Changes to a nanobody against a DUF1828 domain-containing protein

The target is a DUF1828 domain-containing protein from Companilactobacillus mishanensis.

Target sequence: MDEPEYLVFPFEIKDFGKIKMRLIRNKGMVTLSDEGKVQMYVKNNDISQSVISHFLEKYKVKQHGKELFVIVPENELKMAKDRLLQAILGILVN

Starting nanobody, numbered sequentially along the chain: QVQLVETGGGLVQPGGSLRLSCTASGFTVSDYWMTWYRQAPGKQRELVAVIDDDENRTNYTDSVRGRFTISRDNTKNMVYLQMNSLKPEDTAVYYCNVLTGWSWGQGTQVTVSS

Modelled complex:
Amino acid sequence: MDEPEYLVFPFEIKDFGKIKMRLIRNKGMVTLSDEGKVQMYVKNNDISQSVISHFLEKYKVKQHGKELFVIVPENELKMAKDRLLQAILGILVN
Amino acid sequence: QVQLVETGGGLVQPGGSLRLSCTASGFTVSDYWMTWYRQAPGKQRELVAVIDDDENRTNYTDSVRGRFTISRDNTKNMVYLQMNSLKPEDTAVYYCNVLTGWSWGQGTQVTVSS
Repeated sequence: MDEPEYLVFPFEIKDFGKIKMRLIRNKGMVTLSDEGKVQMYVKNNDISQSVISHFLEKYKVKQHGKELFVIVPENELKMAKDRLLQAILGILVN
Repeated sequence: QVQLVETGGGLVQPGGSLRLSCTASGFTVSDYWMTWYRQAPGKQRELVAVIDDDENRTNYTDSVRGRFTISRDNTKNMVYLQMNSLKPEDTAVYYCNVLTGWSWGQGTQVTVSS
């Protein structure tokens, strides 16, 4: 069993901490996930779900429960990192 | 193939100004938040400024806030960094990129020395 792989970004948001994404590789596909941290912050800071929906739609980010994620072919990983990060930053600093 | 070409660096006295330019090809700048990073000798590359994709909202590291201004021209696929009131500690190679850093160019050297 491989150790969890994380991407850590040099962006620190007040009362949120550093932005991290879990990276999961499976059969040529890659999933990047916030592990539900954004929705936890949203609940504690009274950010409306309409704000969240706007950025998820804009950057084509999926949601399952509290988890925000993208699934892409491995050769699209570079762009997927920016898509998810832009959505997260848009939500957190709106 | 993504390419980012930085220009506009040079030698300048403290208190001086420089305007850096970044020409992007192989992707559409207007789809991404764009950044400037810098790397001084012996130090890690650090984020300097960021501009978002649609409202031209900006943010800066504390050491340059009020002195540097990031901007973009989406019709030319370009990003800029106006640097005013330059200090010796701003001496570094400056790079543009997207937030996560894809492929790094040569950068442009900025040297602030009396």

All structures and outcomes here are computed predictions, and none has been checked by experiment.

Trial 1. The predicted verdict on V98H with T100H is greatly reduced binding. In the starting binder, both CDR3 residues rest against target D82. T100 also hydrogen bonds to D82 through its side chain and backbone, and touches target F9 and K81. The variant has no reliable bound pose, possibly because two imidazole rings crowd a space suited to small side chains. The starting design remains the incumbent, the best so far.

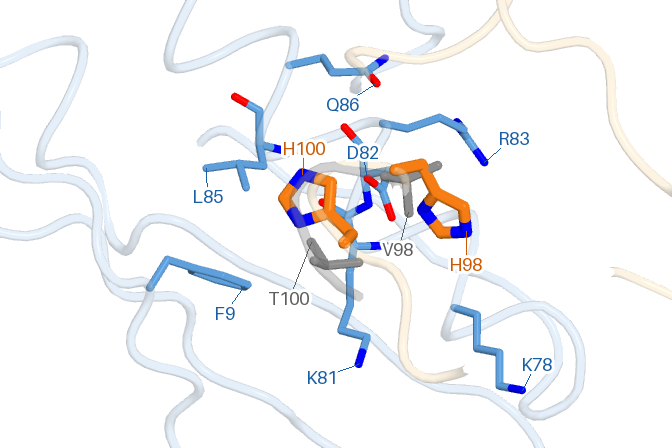
V98H and T100H overlaid on the earlier pose, with old side chains gray, new ones orange, and target F9, K78, K81, D82, R83, L85 and Q86 blue. Each close-up shows one of several predicted models, with close polar atoms joined by dashes; a bond that most other predictions lack is treated as absent in the text.

Trial 2. Binding-wise, the D54L and V98Q variant is predicted to be impaired. D54 in CDR2 forms a salt bridge with target K58, which uncharged leucine cannot replace. Q98 only grazes target D82, and binder Y32 loses its packing there too. Either change could be responsible, and neither is kept.

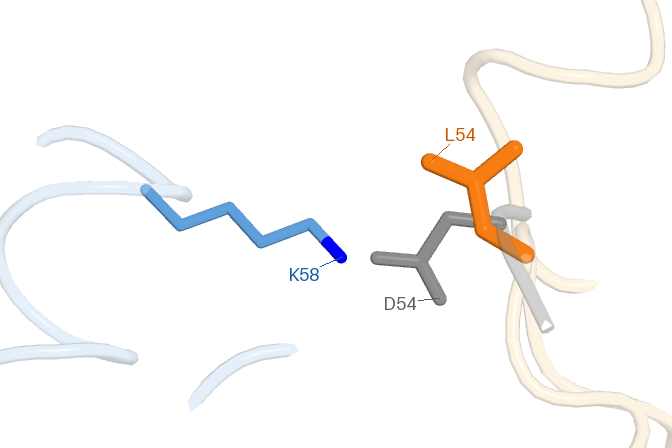
D54L beside target K58.

Trial 3. Introducing D54V and L99I into the binder sharply lowers its predicted affinity. L99 in CDR3 sits among target F11, L85 and L89, with its backbone hydrogen bonded to target D82. The variant cannot be placed with confidence. Isoleucine branches closer to the backbone and may fit this hydrophobic patch poorly, though valine also removes the charge that pairs with target K58. The incumbent stands.

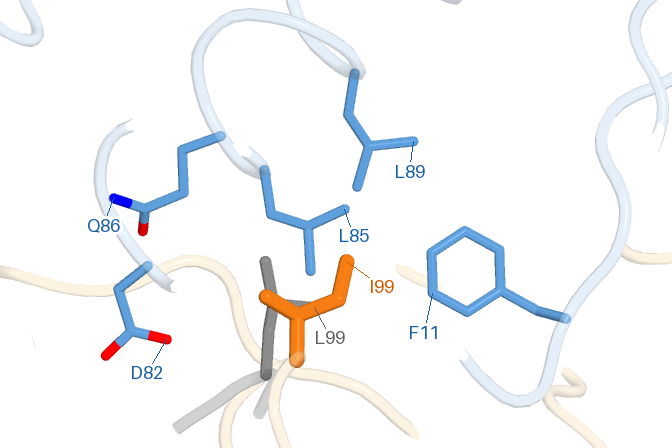
L99I with target F11, D82, L85, Q86 and L89.

Trial 4. In the model, R57L appears to boost binding. The CDR2 arginine only brushes target N94, whereas leucine packs against target V93. The backbone of binder D31 also gains a hydrogen bond to target Q86. A nonpolar side chain probably suits the valine surface better than a long, charged one. R57L is carried forward as the new incumbent.

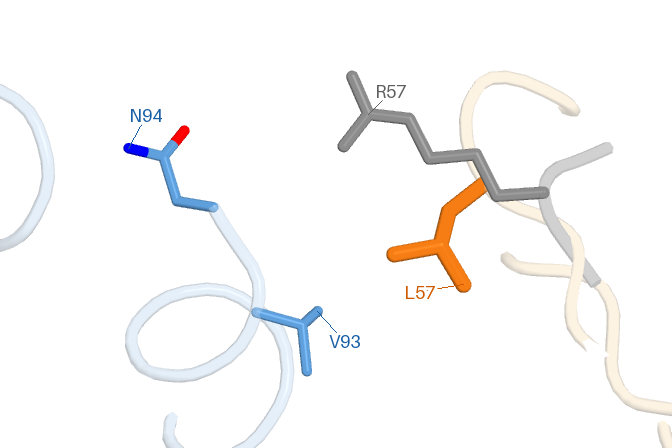
R57L with target V93 and N94.

Trial 5. The computed verdict on L99F is much weaker binding. Leucine's fit against target F11, L85 and L89 gives way to a complex with no dependable pose. Phenylalanine is also hydrophobic, so the likely difficulty is the size and flat shape of its ring. The change is dropped.

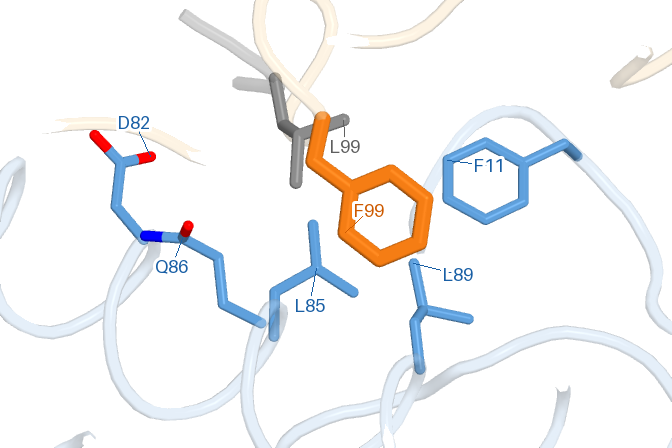
L99F with target F11, D82, L85, Q86 and L89.

Trial 6. In modelled binding, the L99R variant is severely impaired. No convincing pose emerges. Arginine would bring a charge into the nonpolar patch that leucine occupies, and the nearby acidic D82 of the target apparently does not compensate. The binder keeps L99.

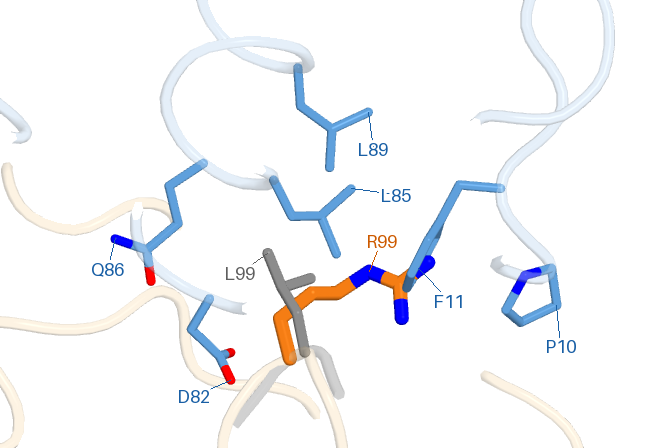
L99R overlaid on the earlier pose, with target P10, F11, D82, L85, Q86 and L89.

Trial 7. Introducing D53N and L99W greatly lowers the expected affinity. In the incumbent, D53 of CDR2 forms a salt bridge with target K58 and both hydrogen bonds to and leans on target Y59. Asparagine removes that charge, while tryptophan adds considerable bulk at binder position 99. The variant's placement is uncertain, the two effects cannot be separated, and both changes are discarded.

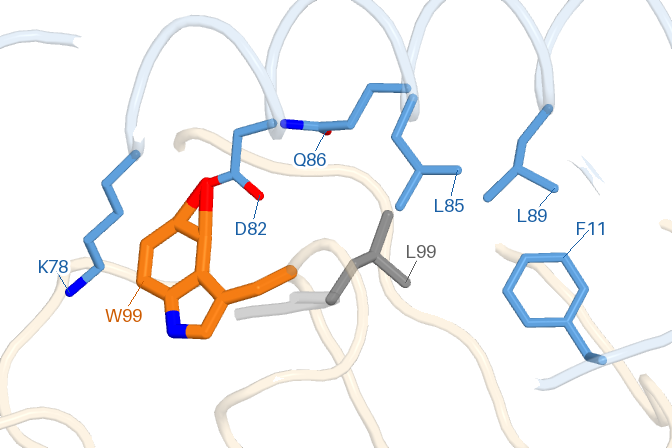
L99W with target F11, K78, D82, L85, Q86 and L89.

Trial 8. By the prediction, D54N with L57W appears to strengthen binding. N54 gives up the salt bridge and scarcely reaches target K58, while W57 keeps the contact with target V93. Binder framework residue L47 picks up packing against target F11, and binder D53 loses its packing on target Y59 but retains the hydrogen bond. The broad indole may cover V93 better than leucine, although neither change is tested alone. Both enter the new incumbent.

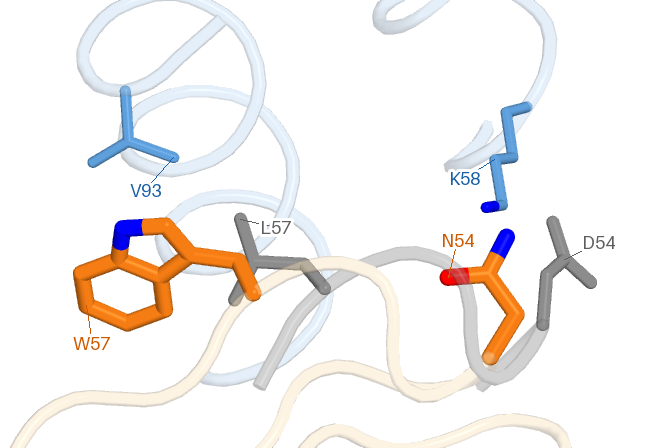
D54N and L57W with target K58 and V93.

Trial 9. For W33F with T100S, the predicted verdict is reduced binding. W33 in CDR1 lies against target Q86, L89 and G90 and hydrogen bonds to target Y59. Phenylalanine keeps that packing and reaches target V93, but has no donor for Y59. Serine preserves hydrogen bonding to target D82 but, lacking threonine's methyl group, loses target F9. Binder L47 and W57 gain contacts, while binder Y32 and L99 slip off target D82 and F11, respectively. The losses seem to outweigh the gains, and the incumbent stands.

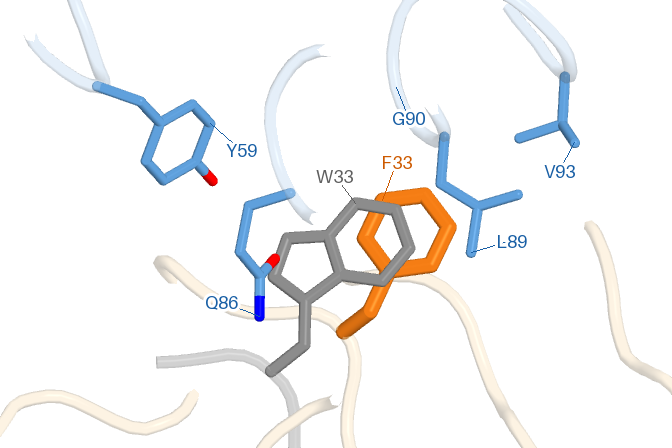
W33F with target Y59, Q86, L89, G90 and V93.

Trial 10. Binding-wise, the W102M variant is computed to be heavily impaired. W102 in CDR3 covers target K78, M79 and D82, with hydrogen bonds to D82 and the K78 backbone. Methionine retains only a glancing contact with K78. This site appears to need the indole's combination of a wide surface and a hydrogen bond donor, so W102 stays.

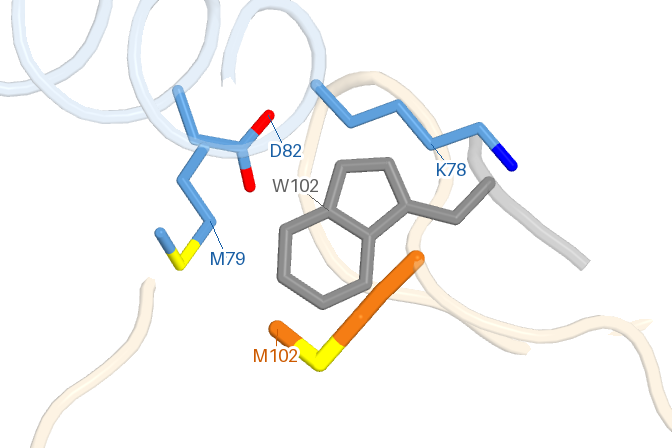
W102M with target K78, M79 and D82.

Trial 11. Introducing D53E into the binder steeply lowers its modelled affinity. Glutamate keeps both the salt bridge to target K58 and the hydrogen bond to target Y59, so its own contacts do not explain the drop. Its extra methylene may nudge the binder out of position. Binder W33 loses target G90 and binder L99 loses target F11, while binder L47 and N59 gain contacts on the target loop from F9 to F11. The change is not kept.

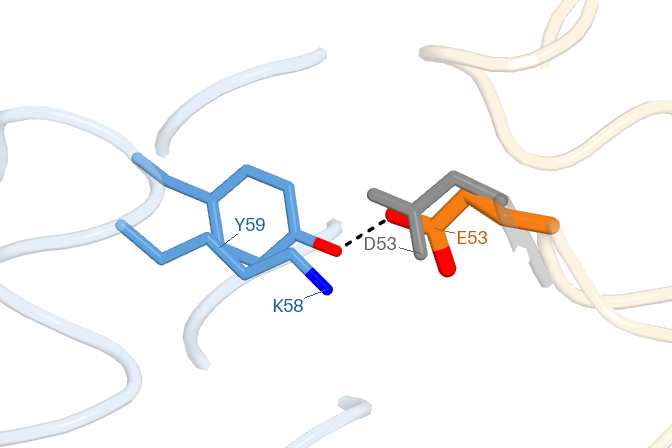
D53E with target K58 and Y59.

Trial 12. In the calculation, L99K appears to compromise binding severely. The variant finds no trustworthy pose. As with arginine, a charged tip is probably a poor substitute for leucine against target F11, L85 and L89. The incumbent is unchanged.

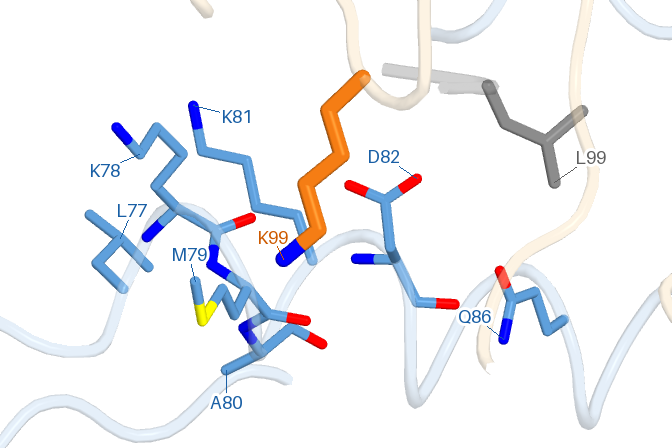
L99K overlaid on the earlier pose, with target L77 through D82 and Q86.

Trial 13. The modelled verdict on D53F is far weaker binding. The ring finds target F55, but the polar links to target K58 and Y59 disappear. Binder W33 also loses its hydrogen bond to Y59, and binder Y32 leaves target D82. New nonpolar contacts, including binder W57 on target I13, seem unable to replace that polar network. The binder keeps D53.

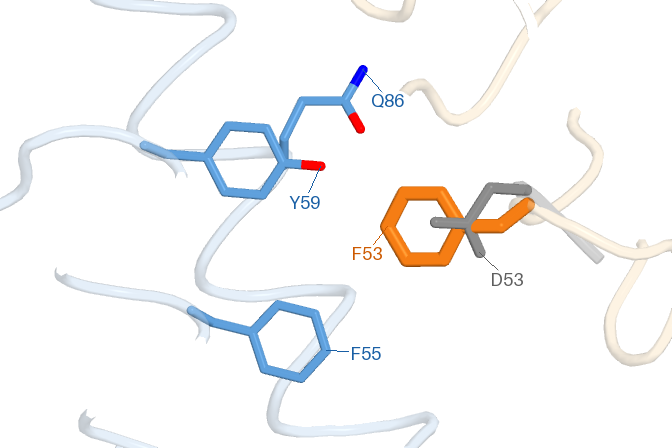
D53F with the old binder overlaid on the new pose, beside target F55, Y59 and Q86.

Trial 14. In predicted binding, the D31F variant is essentially unchanged. D31 in CDR1 hydrogen bonds to target Q86 through its backbone, whereas F31 merely skims that residue. This suggests that neither the bond nor the acidic side chain contributes much. The incumbent retains D31.

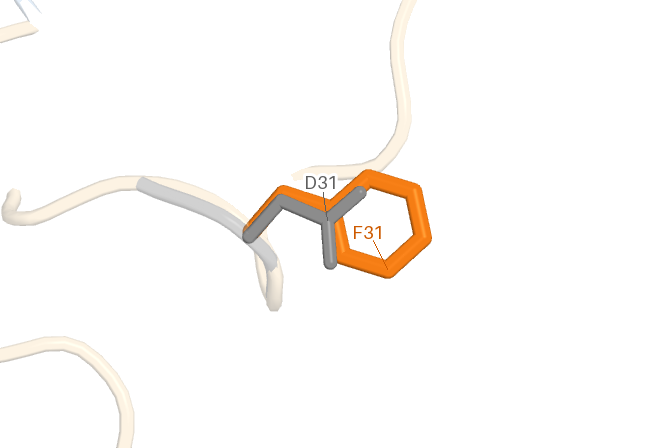
D31F, with no target residue near enough to draw.

Trial 15. Introducing D53S greatly lowers the binder's computed affinity. Short, neutral serine holds no consistent contact with the target, and binder W33 loses both its bond to target Y59 and its packing on target G90, despite added packing elsewhere. Together with D53E and D53F, this suggests that aspartate's charge and length both matter, perhaps in part by keeping W33 seated. The change is set aside.

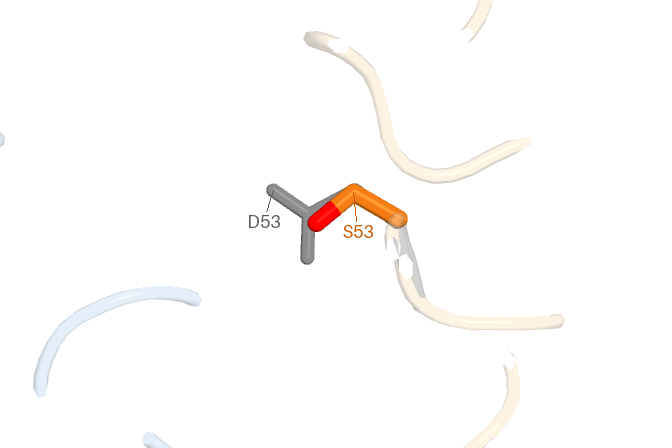
D53S with the old binder overlaid on the new pose and no target residue near enough to draw.

Trial 16. According to the model, L99M with W102Q appears to weaken binding drastically. No well-defined complex remains to inspect. Flexible methionine may fill the target's hydrophobic patch less snugly, and glutamine lacks the ring that covers target K78 and M79. Replacing W102 alone is already costly in trial 10, so methionine's share is unknown. Neither change is kept.

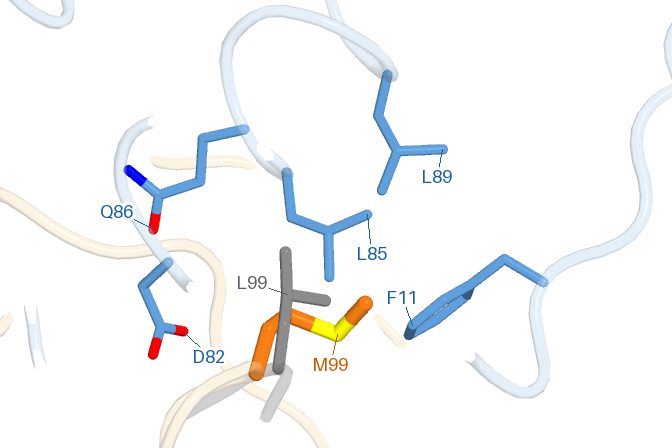
L99M overlaid on the earlier pose, with target F11, D82, L85, Q86 and L89.

Trial 17. The predicted verdict on Y32A with L99F is sharply reduced binding. Alanine removes the CDR1 ring that rests on target D82, and the variant has no credible pose. L99F alone has a similar effect in trial 5, so this pair says little about binder Y32. The incumbent stands.

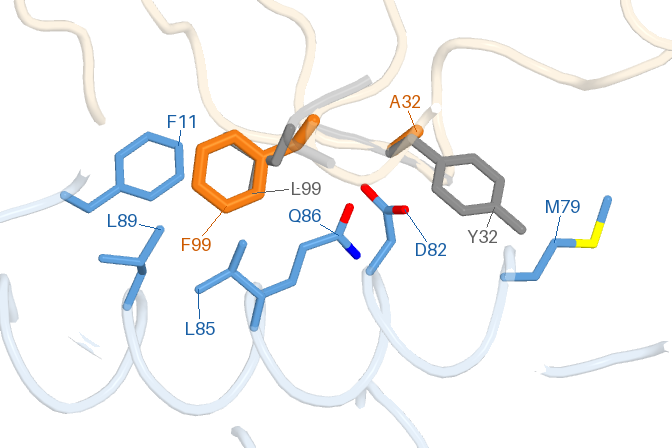
Y32A and L99F overlaid on the earlier pose, with target F11, M79, D82, L85, Q86 and L89.

Trial 18. Binding-wise, the W33T and V98H variant is expected to be greatly impaired. Its pose is unresolved. Threonine is probably too small to span target Y59, Q86, L89 and G90 as tryptophan does, and histidine may crowd target D82. Either could account for the result, and both are dropped.

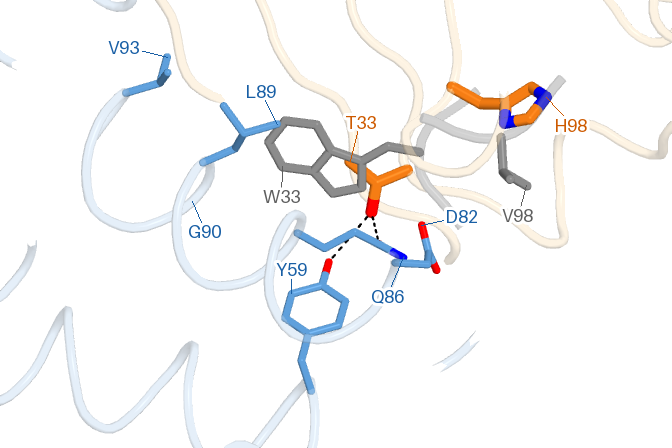
W33T and V98H with target Y59, D82, Q86, L89, G90 and V93.

The best design overall is the incumbent from trial 8, which differs from the start by D54N and R57W. It is predicted to bind far better than the starting nanobody, with moderate confidence in the modelled interface.

Final sequence: QVQLVETGGGLVQPGGSLRLSCTASGFTVSDYWMTWYRQAPGKQRELVAVIDDNENWTNYTDSVRGRFTISRDNTKNMVYLQMNSLKPEDTAVYYCNVLTGWSWGQGTQVTVSS

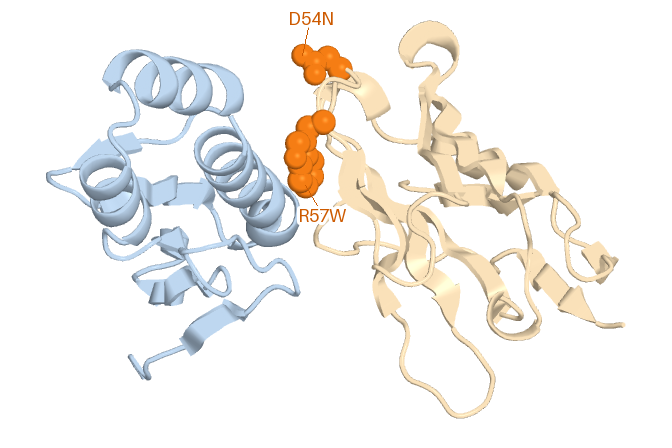
The whole final complex, with the target pale blue, the binder pale orange, and the side chains that differ from the start as orange spheres.

Against this mostly helical site, the predictions favor a binder anchored by L99, W102 and D53. They favor leucine at 99 for target F11, L85 and L89, tryptophan at 102 for target K78, M79 and D82, and aspartate at 53 for target K58 and Y59. They also support keeping binder W33 against target Y59 and Q86, and compact V98 and T100 beside target D82, though that evidence comes only from paired changes.

The predicted room for gain lies at binder position 57, where a hydrophobic side chain meets target V93. Binder position 31 tolerates phenylalanine, and position 54 can give up its charge, at least as asparagine alongside W57. The changes to avoid are aromatic or positively charged residues at 99, loss of the indole at 102, and any lengthening or neutralizing of the aspartate at 53.